# Designing a minibinder for the flagellar secretion chaperone FliS

Target, FliS from Bacillota: MSITDPYQAYRQNQVQTLSQEKLVLMLYDGALRFCRQGLAAMEKKDYAGANGSLCRAQDILSELMVNLNRDVGEIADNLYKLYDFMYRHLVQANVKKSAVMVQEVMDLLQQLRDTWEEATRIYHSHDYRTRVGMNRQG

Starting binder: MSFERMRRRFSEYRERALDFLERLEARSDEMSEDEIREAISEYMKEVGEELPPEDVELFDAVFYQAFGPLLR

All structures here are computed, and each effect comes from comparing predicted interfaces rather than from a measurement.

## Step 1: R14L/P69D

The R14L/P69D variant of the binder is predicted to lose a great deal of affinity. In the starting design, R14 on the binder's first helix lies against the target's T115 and hydrogen bonds to it, while P69 on the third helix rests on the target's W116. With both substitutions, the model cannot place the binder reliably, so there are no new contacts to read.

Leucine has no side chain group to make the hydrogen bond, and aspartate puts a charge where proline met an aromatic ring. Either could be costly. The starting sequence remains the working design.

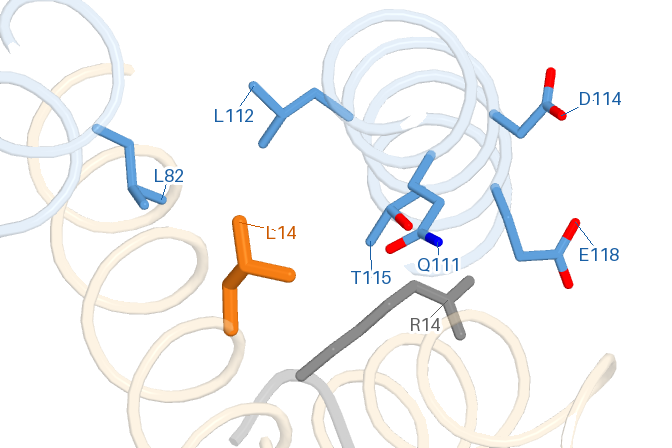
R14L among target residues including Q111, D114, T115 and E118, with the old side chain in gray, the new one in orange and the target's residues in blue. In every panel, a dashed line is a polar contact in that particular model; the text goes by what most predictions agree on, which may be fewer bonds.

## Step 2: R7K/Y64M

The R7K/Y64M variant is a stronger predicted binder than the working design. On the first helix, K7 keeps arginine's salt bridge to the target's D107, settles against that residue and adds a backbone hydrogen bond with Q111. On the third helix, M64 retains tyrosine's contacts with the target's V72, I75, A76 and L79, but gives up L68 and a hydrogen bond to the backbone of N69.

Nearby, the binder's Q65 gains packing against the target's Y28 and W116, while its M44 loses touch with I75. A flexible side chain may fit this nonpolar patch more easily than a bulky ring, though the gain could also come from the lysine. Both substitutions are carried forward.

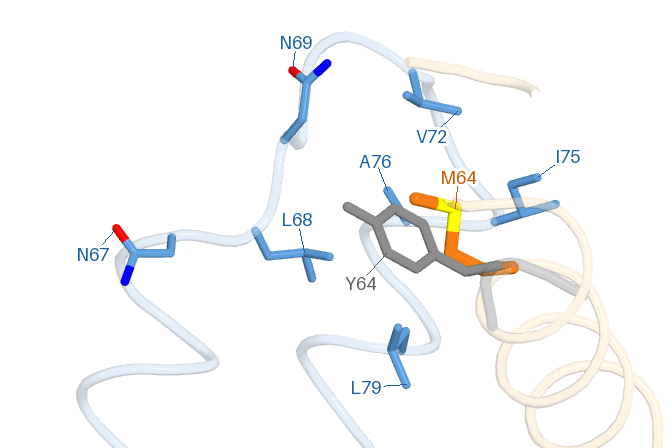
Y64M beside the target's L68, N69, V72, I75, A76 and L79.

## Step 3: E25M

E25M likely favors complex formation. The binder's E25, late in the first helix, lies against the target's I122, Y123 and H126. Methionine keeps those neighbors, although a backbone hydrogen bond with H126 disappears. Elsewhere, the binder's M44 regains its contact with I75.

This part of the target offers a branched hydrocarbon and aromatic rings. Methionine can probably cover them without the cost of pulling a charged carboxylate away from water. E25M joins the working design.

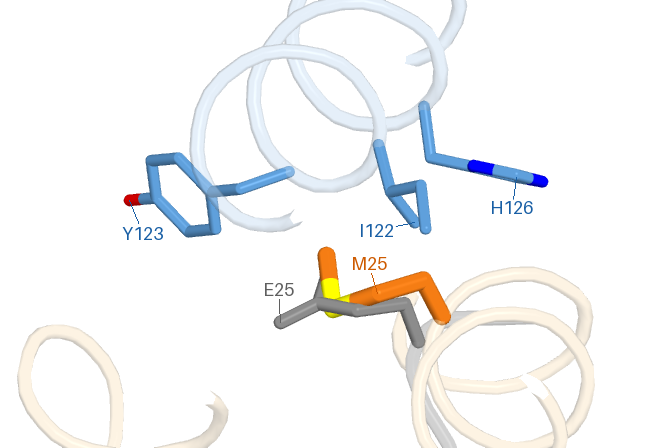
E25M next to the target's I122, Y123 and H126.

## Step 4: F3S

In the model, the F3S variant associates with the target less readily than the working design. F3, at the start of the first helix, spreads its ring over the target's L108 and E104. Serine reaches neither and hydrogen bonds to D107 instead.

An exposed hydrogen bond competes with water and is probably poor payment for uncovering a leucine. New contacts elsewhere, from the binder's M25 and L70 to the target's Y128 and from its L71 to I75, do not make up the difference. F3 stays.

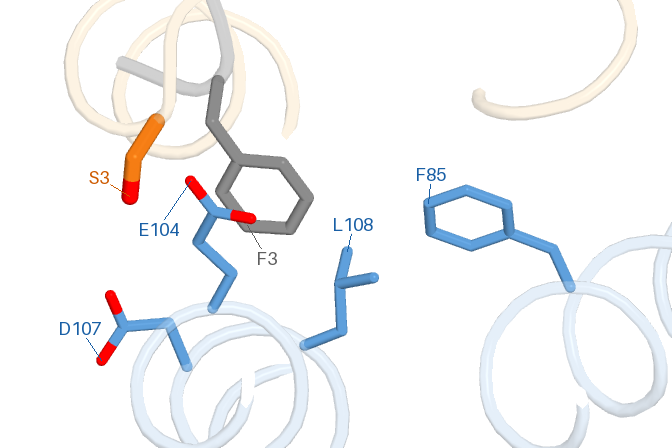
F3S with the target's F85, E104, D107 and L108.

## Step 5: M6T/A26G

If the binder acquires M6T/A26G, the complex is expected to be less stable. Both positions are in the first helix. M6 leans on the target's L108, which the shorter threonine only grazes. Position 26 has little contact with the target's H126 as either alanine or glycine. The binder's M44 also slips off I75.

Thinner cover over L108 is a plausible cause, but threonine and glycine are also poorer helix formers than the residues they replace. The two effects cannot be separated here, and neither substitution is kept.

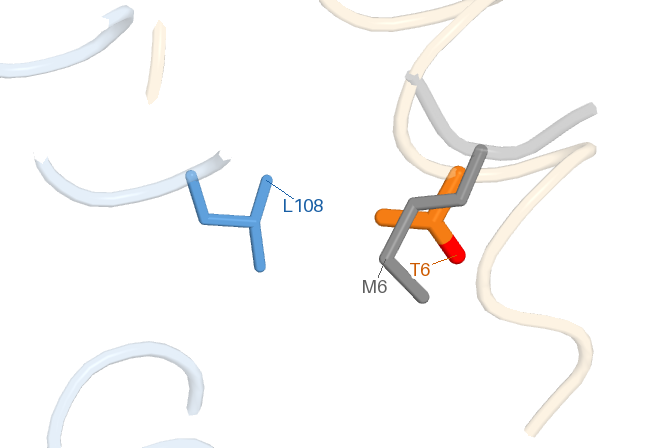
M6T opposite the target's L108.

## Step 6: F3L

The short version for F3L: likely worse binding. Leucine keeps the binder's position 3 nonpolar and still touches the target's E104, but it trades L108 for F85 and H89. The binder's M25 and L70 again pick up the target's Y128.

Serine and leucine differ greatly, yet both lose L108 and both fare worse. This suggests that the site rewards the reach and shape of phenylalanine, and that being hydrophobic is not enough. The working design keeps F3.

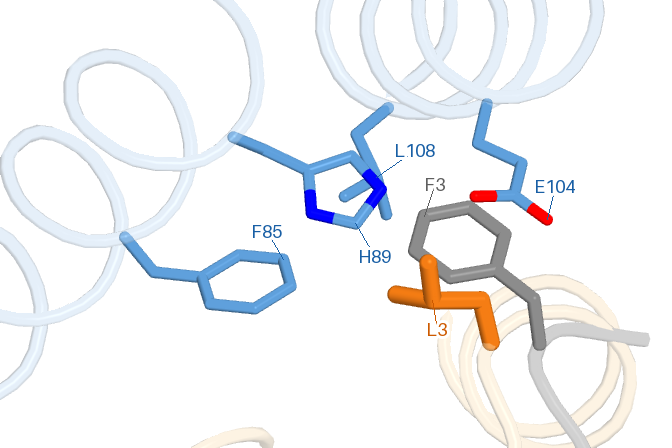
F3L among the target's F85, H89, E104 and L108.

## Step 7: D60N/A66M

The D60N/A66M variant is predicted to suffer a large loss of affinity. On the third helix, N60 does what aspartate did, touching the target's I75 and N78 and hydrogen bonding to N78. Further along, A66 only brushes the target's T115 and A119, whereas M66 presses against both and makes a backbone hydrogen bond with Y123.

These contacts do not explain the drop. Methionine might crowd a tight space between helices, but that is a guess, and asparagine could share the blame. The pair is dropped.

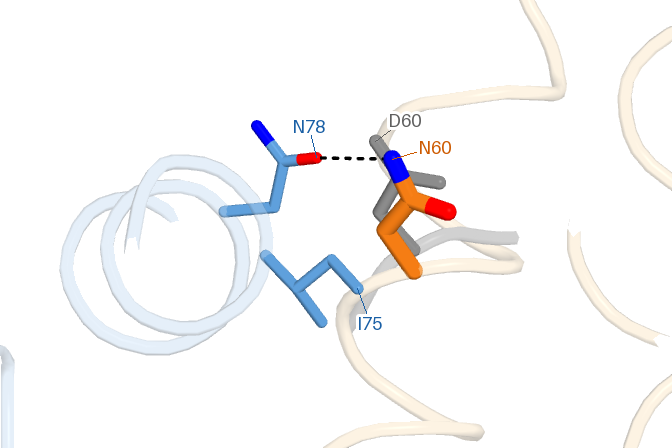
D60N alongside the target's I75 and N78.

## Step 8: Q65M

The Q65M variant is about level with the working design in predicted binding. Q65, on the binder's third helix, hydrogen bonds to the target's Y28 and to the backbone of L112 while nestling against L112, T115 and W116. Methionine gives up the hydrogen bonds, keeps the packing and extends it to Y28 and L79.

There are small shifts elsewhere, including the binder's A61 leaving the target's L82 and its F63 meeting I75. Extra nonpolar contact seems to balance the lost polar bonds, so the pocket appears to accept either chemistry at this size. Q65 is retained.

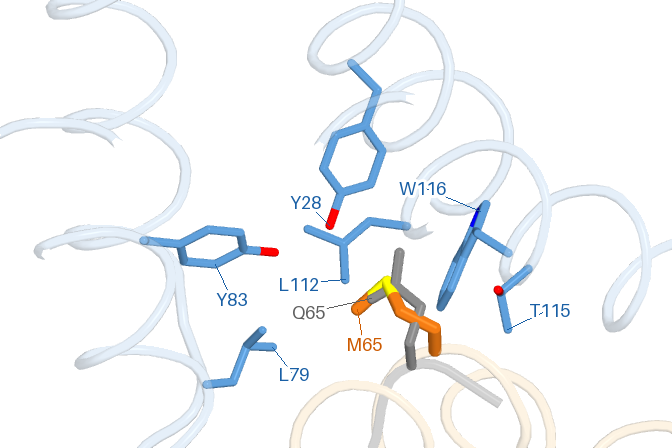
Q65M surrounded by the target's Y28, L79, Y83, L112, T115 and W116.

## Step 9: F3K/E22I

F3K/E22I likely disfavors complex formation, and by a wide margin. At the start of the first helix, K3 touches the target's E104 but forms no salt bridge with it and leaves L108. Further along that helix, I22 contacts the target's I122 just as glutamate did. The binder's K7 also loses its backbone hydrogen bond with Q111.

The loss of L108 echoes F3S and F3L, making lysine a natural suspect, although E22I may contribute to the size of the drop. Neither is carried forward.

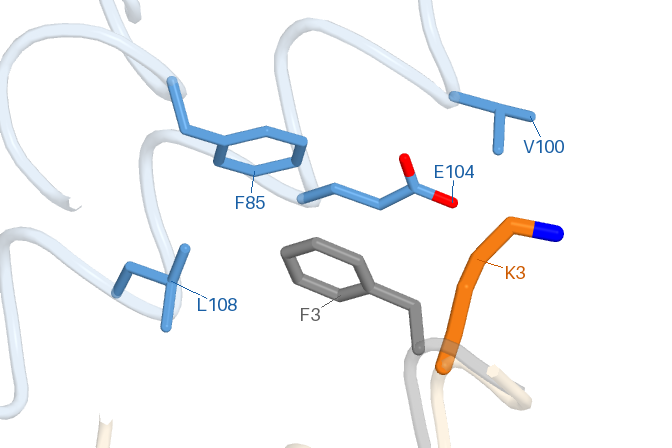
F3K near the target's F85, V100, E104 and L108.

## Step 10: M64S

The M64S variant is modelled to associate with the target about as readily as the working design. Serine keeps the third helix in touch with the target's L79 and hydrogen bonds to the backbone of I75, but loses methionine's packing against V72, I75 and A76. Around it, the binder's A61 and P69 gain the target's N78 and A119, while its D60 and L71 lose I75 and V72.

Filling this patch is evidently not essential in the model. If position 64 helped in step 2, removing tyrosine may have mattered more than adding methionine. M64 stays.

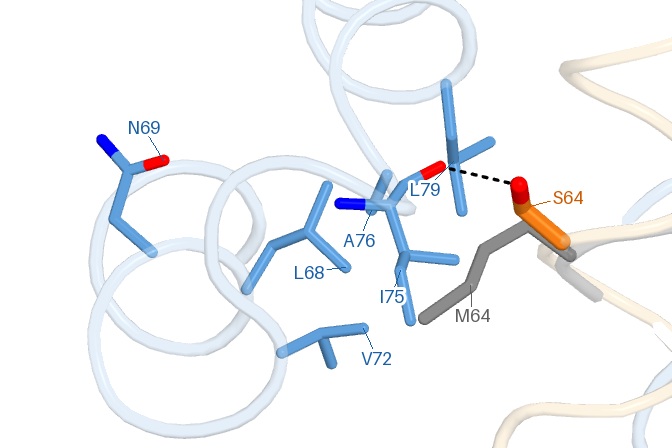
M64S facing the target's V72, I75, A76 and L79.

## Step 11: D60G

With D60G in the binder, the complex is expected to be more stable. D60, on the third helix, sits against the target's I75 and hydrogen bonds to N78. Glycine makes only glancing contact with either, and the binder's E57 loses its contact with N78 too.

Contacts alone do not account for this gain. In the starting structure D60 lay close to the target's E74, so removing it may ease repulsion between like charges. It may also relieve crowding, which the similarly sized asparagine of step 7 would not have done. D60G enters the working design.

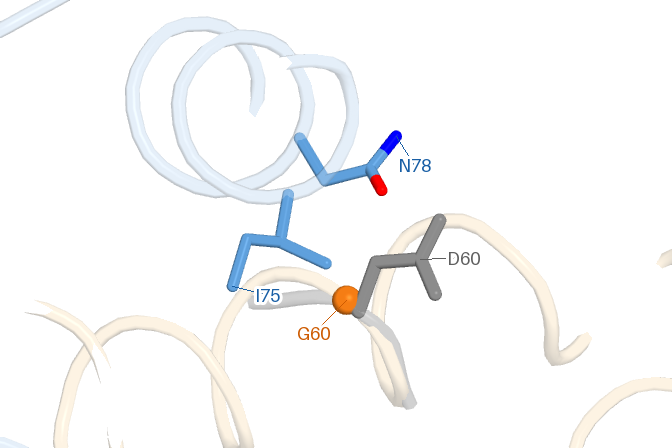
D60G beside the target's I75 and N78.

## Step 12: A17S/M44Y

The short version for A17S/M44Y: likely no real change. Position 17 on the first helix has no consistent contact with the target as alanine or serine. On the second helix, Y44 rests against the target's I75 as methionine did. The binder's F3 and F63 gain contacts with the target's F85 and I75, respectively.

Position 44 seems to have room for a ring without profiting from it. Neither substitution is adopted.

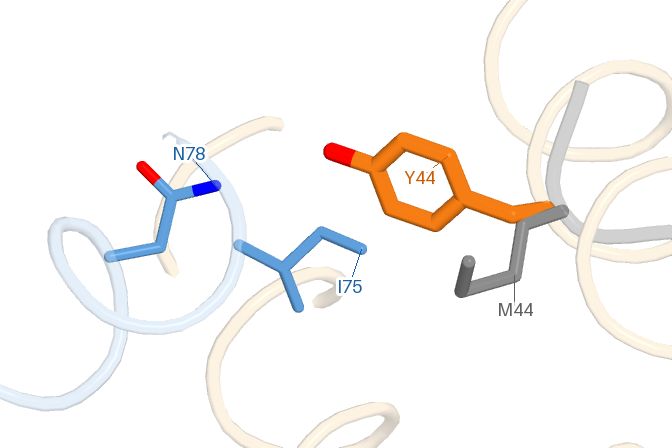
M44Y near the target's I75 and N78.

## Step 13: S11A

The S11A variant is predicted to keep roughly the same affinity. Position 11 on the binder's first helix only skims the target's Q111, with or without the hydroxyl. Swapping one small side chain for another at the rim probably gives the target little to respond to, and S11 remains.

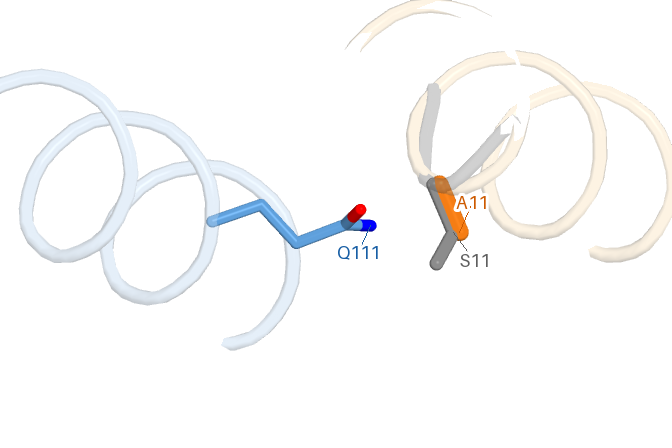
S11A across from the target's Q111.

## Step 14: P69F

In predicted binding, the P69F variant is hardly different from the working design. The binder's P69, on the third helix, touches the target's W116 and Y123. Phenylalanine keeps only Y123, while the binder's Q65 picks up L79.

The larger ring brings no evident benefit, but losing W116 is tolerated. Any harm from aspartate here in step 1 would therefore more plausibly reflect its charge than the absence of proline. P69 is kept.

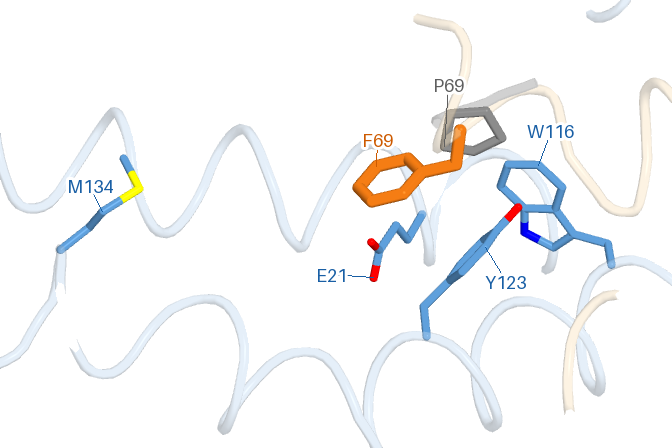
P69F with the target's E21, W116, Y123 and M134.

## Step 15: G48K

G48K likely leaves complex formation essentially unaffected. G48, on the binder's second helix, makes no lasting contact with the target, whereas lysine reaches out to form a salt bridge with the target's E74.

Salt bridges at an interface's edge often yield little, because both charges are already well hydrated and a long side chain must give up freedom to pair. That may be the case here. G48 stays.

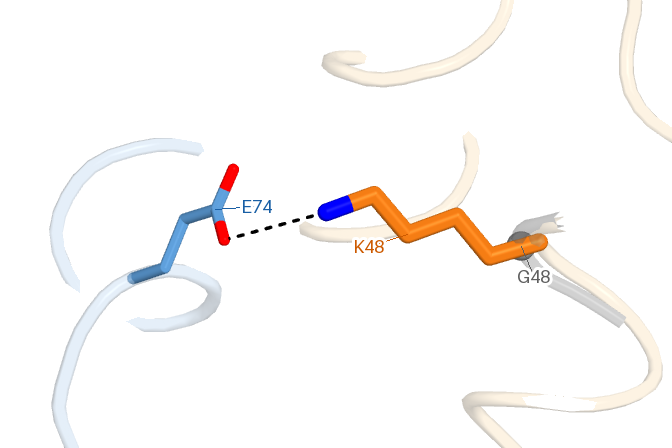
G48K and the target's E74.

## Step 16: A66V

The A66V variant is expected to engage the target about as readily as the working design. At this third-helix position, alanine and valine both make a backbone hydrogen bond with the target's Y123. The neighboring Q65 loses its bond to the backbone of the target's L112 but gains L79, and the binder's E57 and F63 pick up N78 and I75.

A modest increase in size seems acceptable, which leaves open whether the longer methionine of step 7 was too much. A66 is retained.

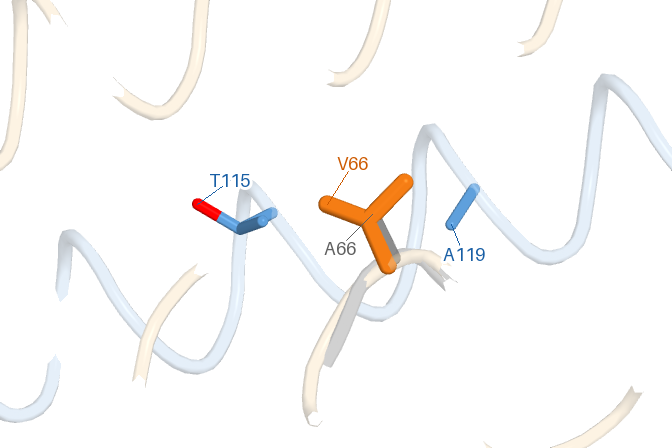
A66V close to the target's T115 and A119.

## Step 17: L18F

Should the binder take on L18F, the complex is predicted to be about as stable as before. L18, midway along the first helix, lies over the target's E118, A119 and I122. Phenylalanine keeps these and adds T115, while the binder's R14 loses contact with D114.

Leucine may already cover the useful nonpolar surface, leaving the ring little to add. The substitution is not kept.

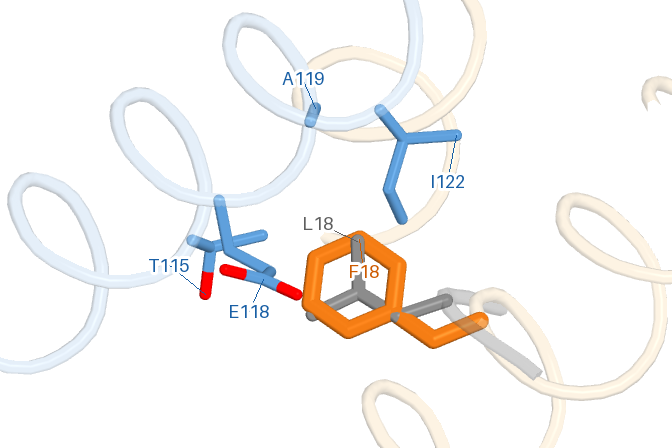
L18F against the target's T115, E118, A119 and I122.

## The final design

The best design carries R7K/E25M/D60G/Y64M and is predicted to bind far better than the starting one, with a confidently modelled interface.

Final binder: MSFERMKRRFSEYRERALDFLERLMARSDEMSEDEIREAISEYMKEVGEELPPEDVELFGAVFMQAFGPLLR

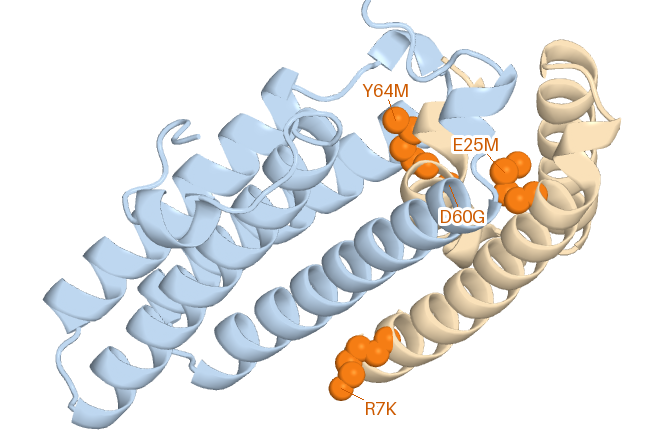
The whole final complex, with the target in pale blue, the binder in pale orange and the side chains that differ from the start as orange spheres.

## What FliS wants from a binder

The predictions favor a first helix that covers the target from E104 to Y128 with largely nonpolar side chains. Phenylalanine at binder position 3 is the clearest preference, with M6 joining it over the target's L108. Methionine beats glutamate at position 25, by the target's I122 and H126, and leucine or phenylalanine serves at 18. The binder's F10 and L21 also line this face but were never varied. K7 pairs with the target's D107 and R14 hydrogen bonds to T115, though neither position was tested alone.

On the binder's third helix, the predictions favor glycine over aspartate at 60, opposite the target's I75 and N78. Methionine or serine works at 64, glutamine or methionine at 65, alanine or valine at 66, and proline or phenylalanine at 69.

The models argue against uncovering the target's L108 and against acidic side chains at binder positions 25 and 60. R14L/P69D, D60N/A66M and F3K/E22I are combinations to avoid, even though the blame within each is unresolved. Extra bulk or a new salt bridge at the rim brings no predicted gain in the places tried.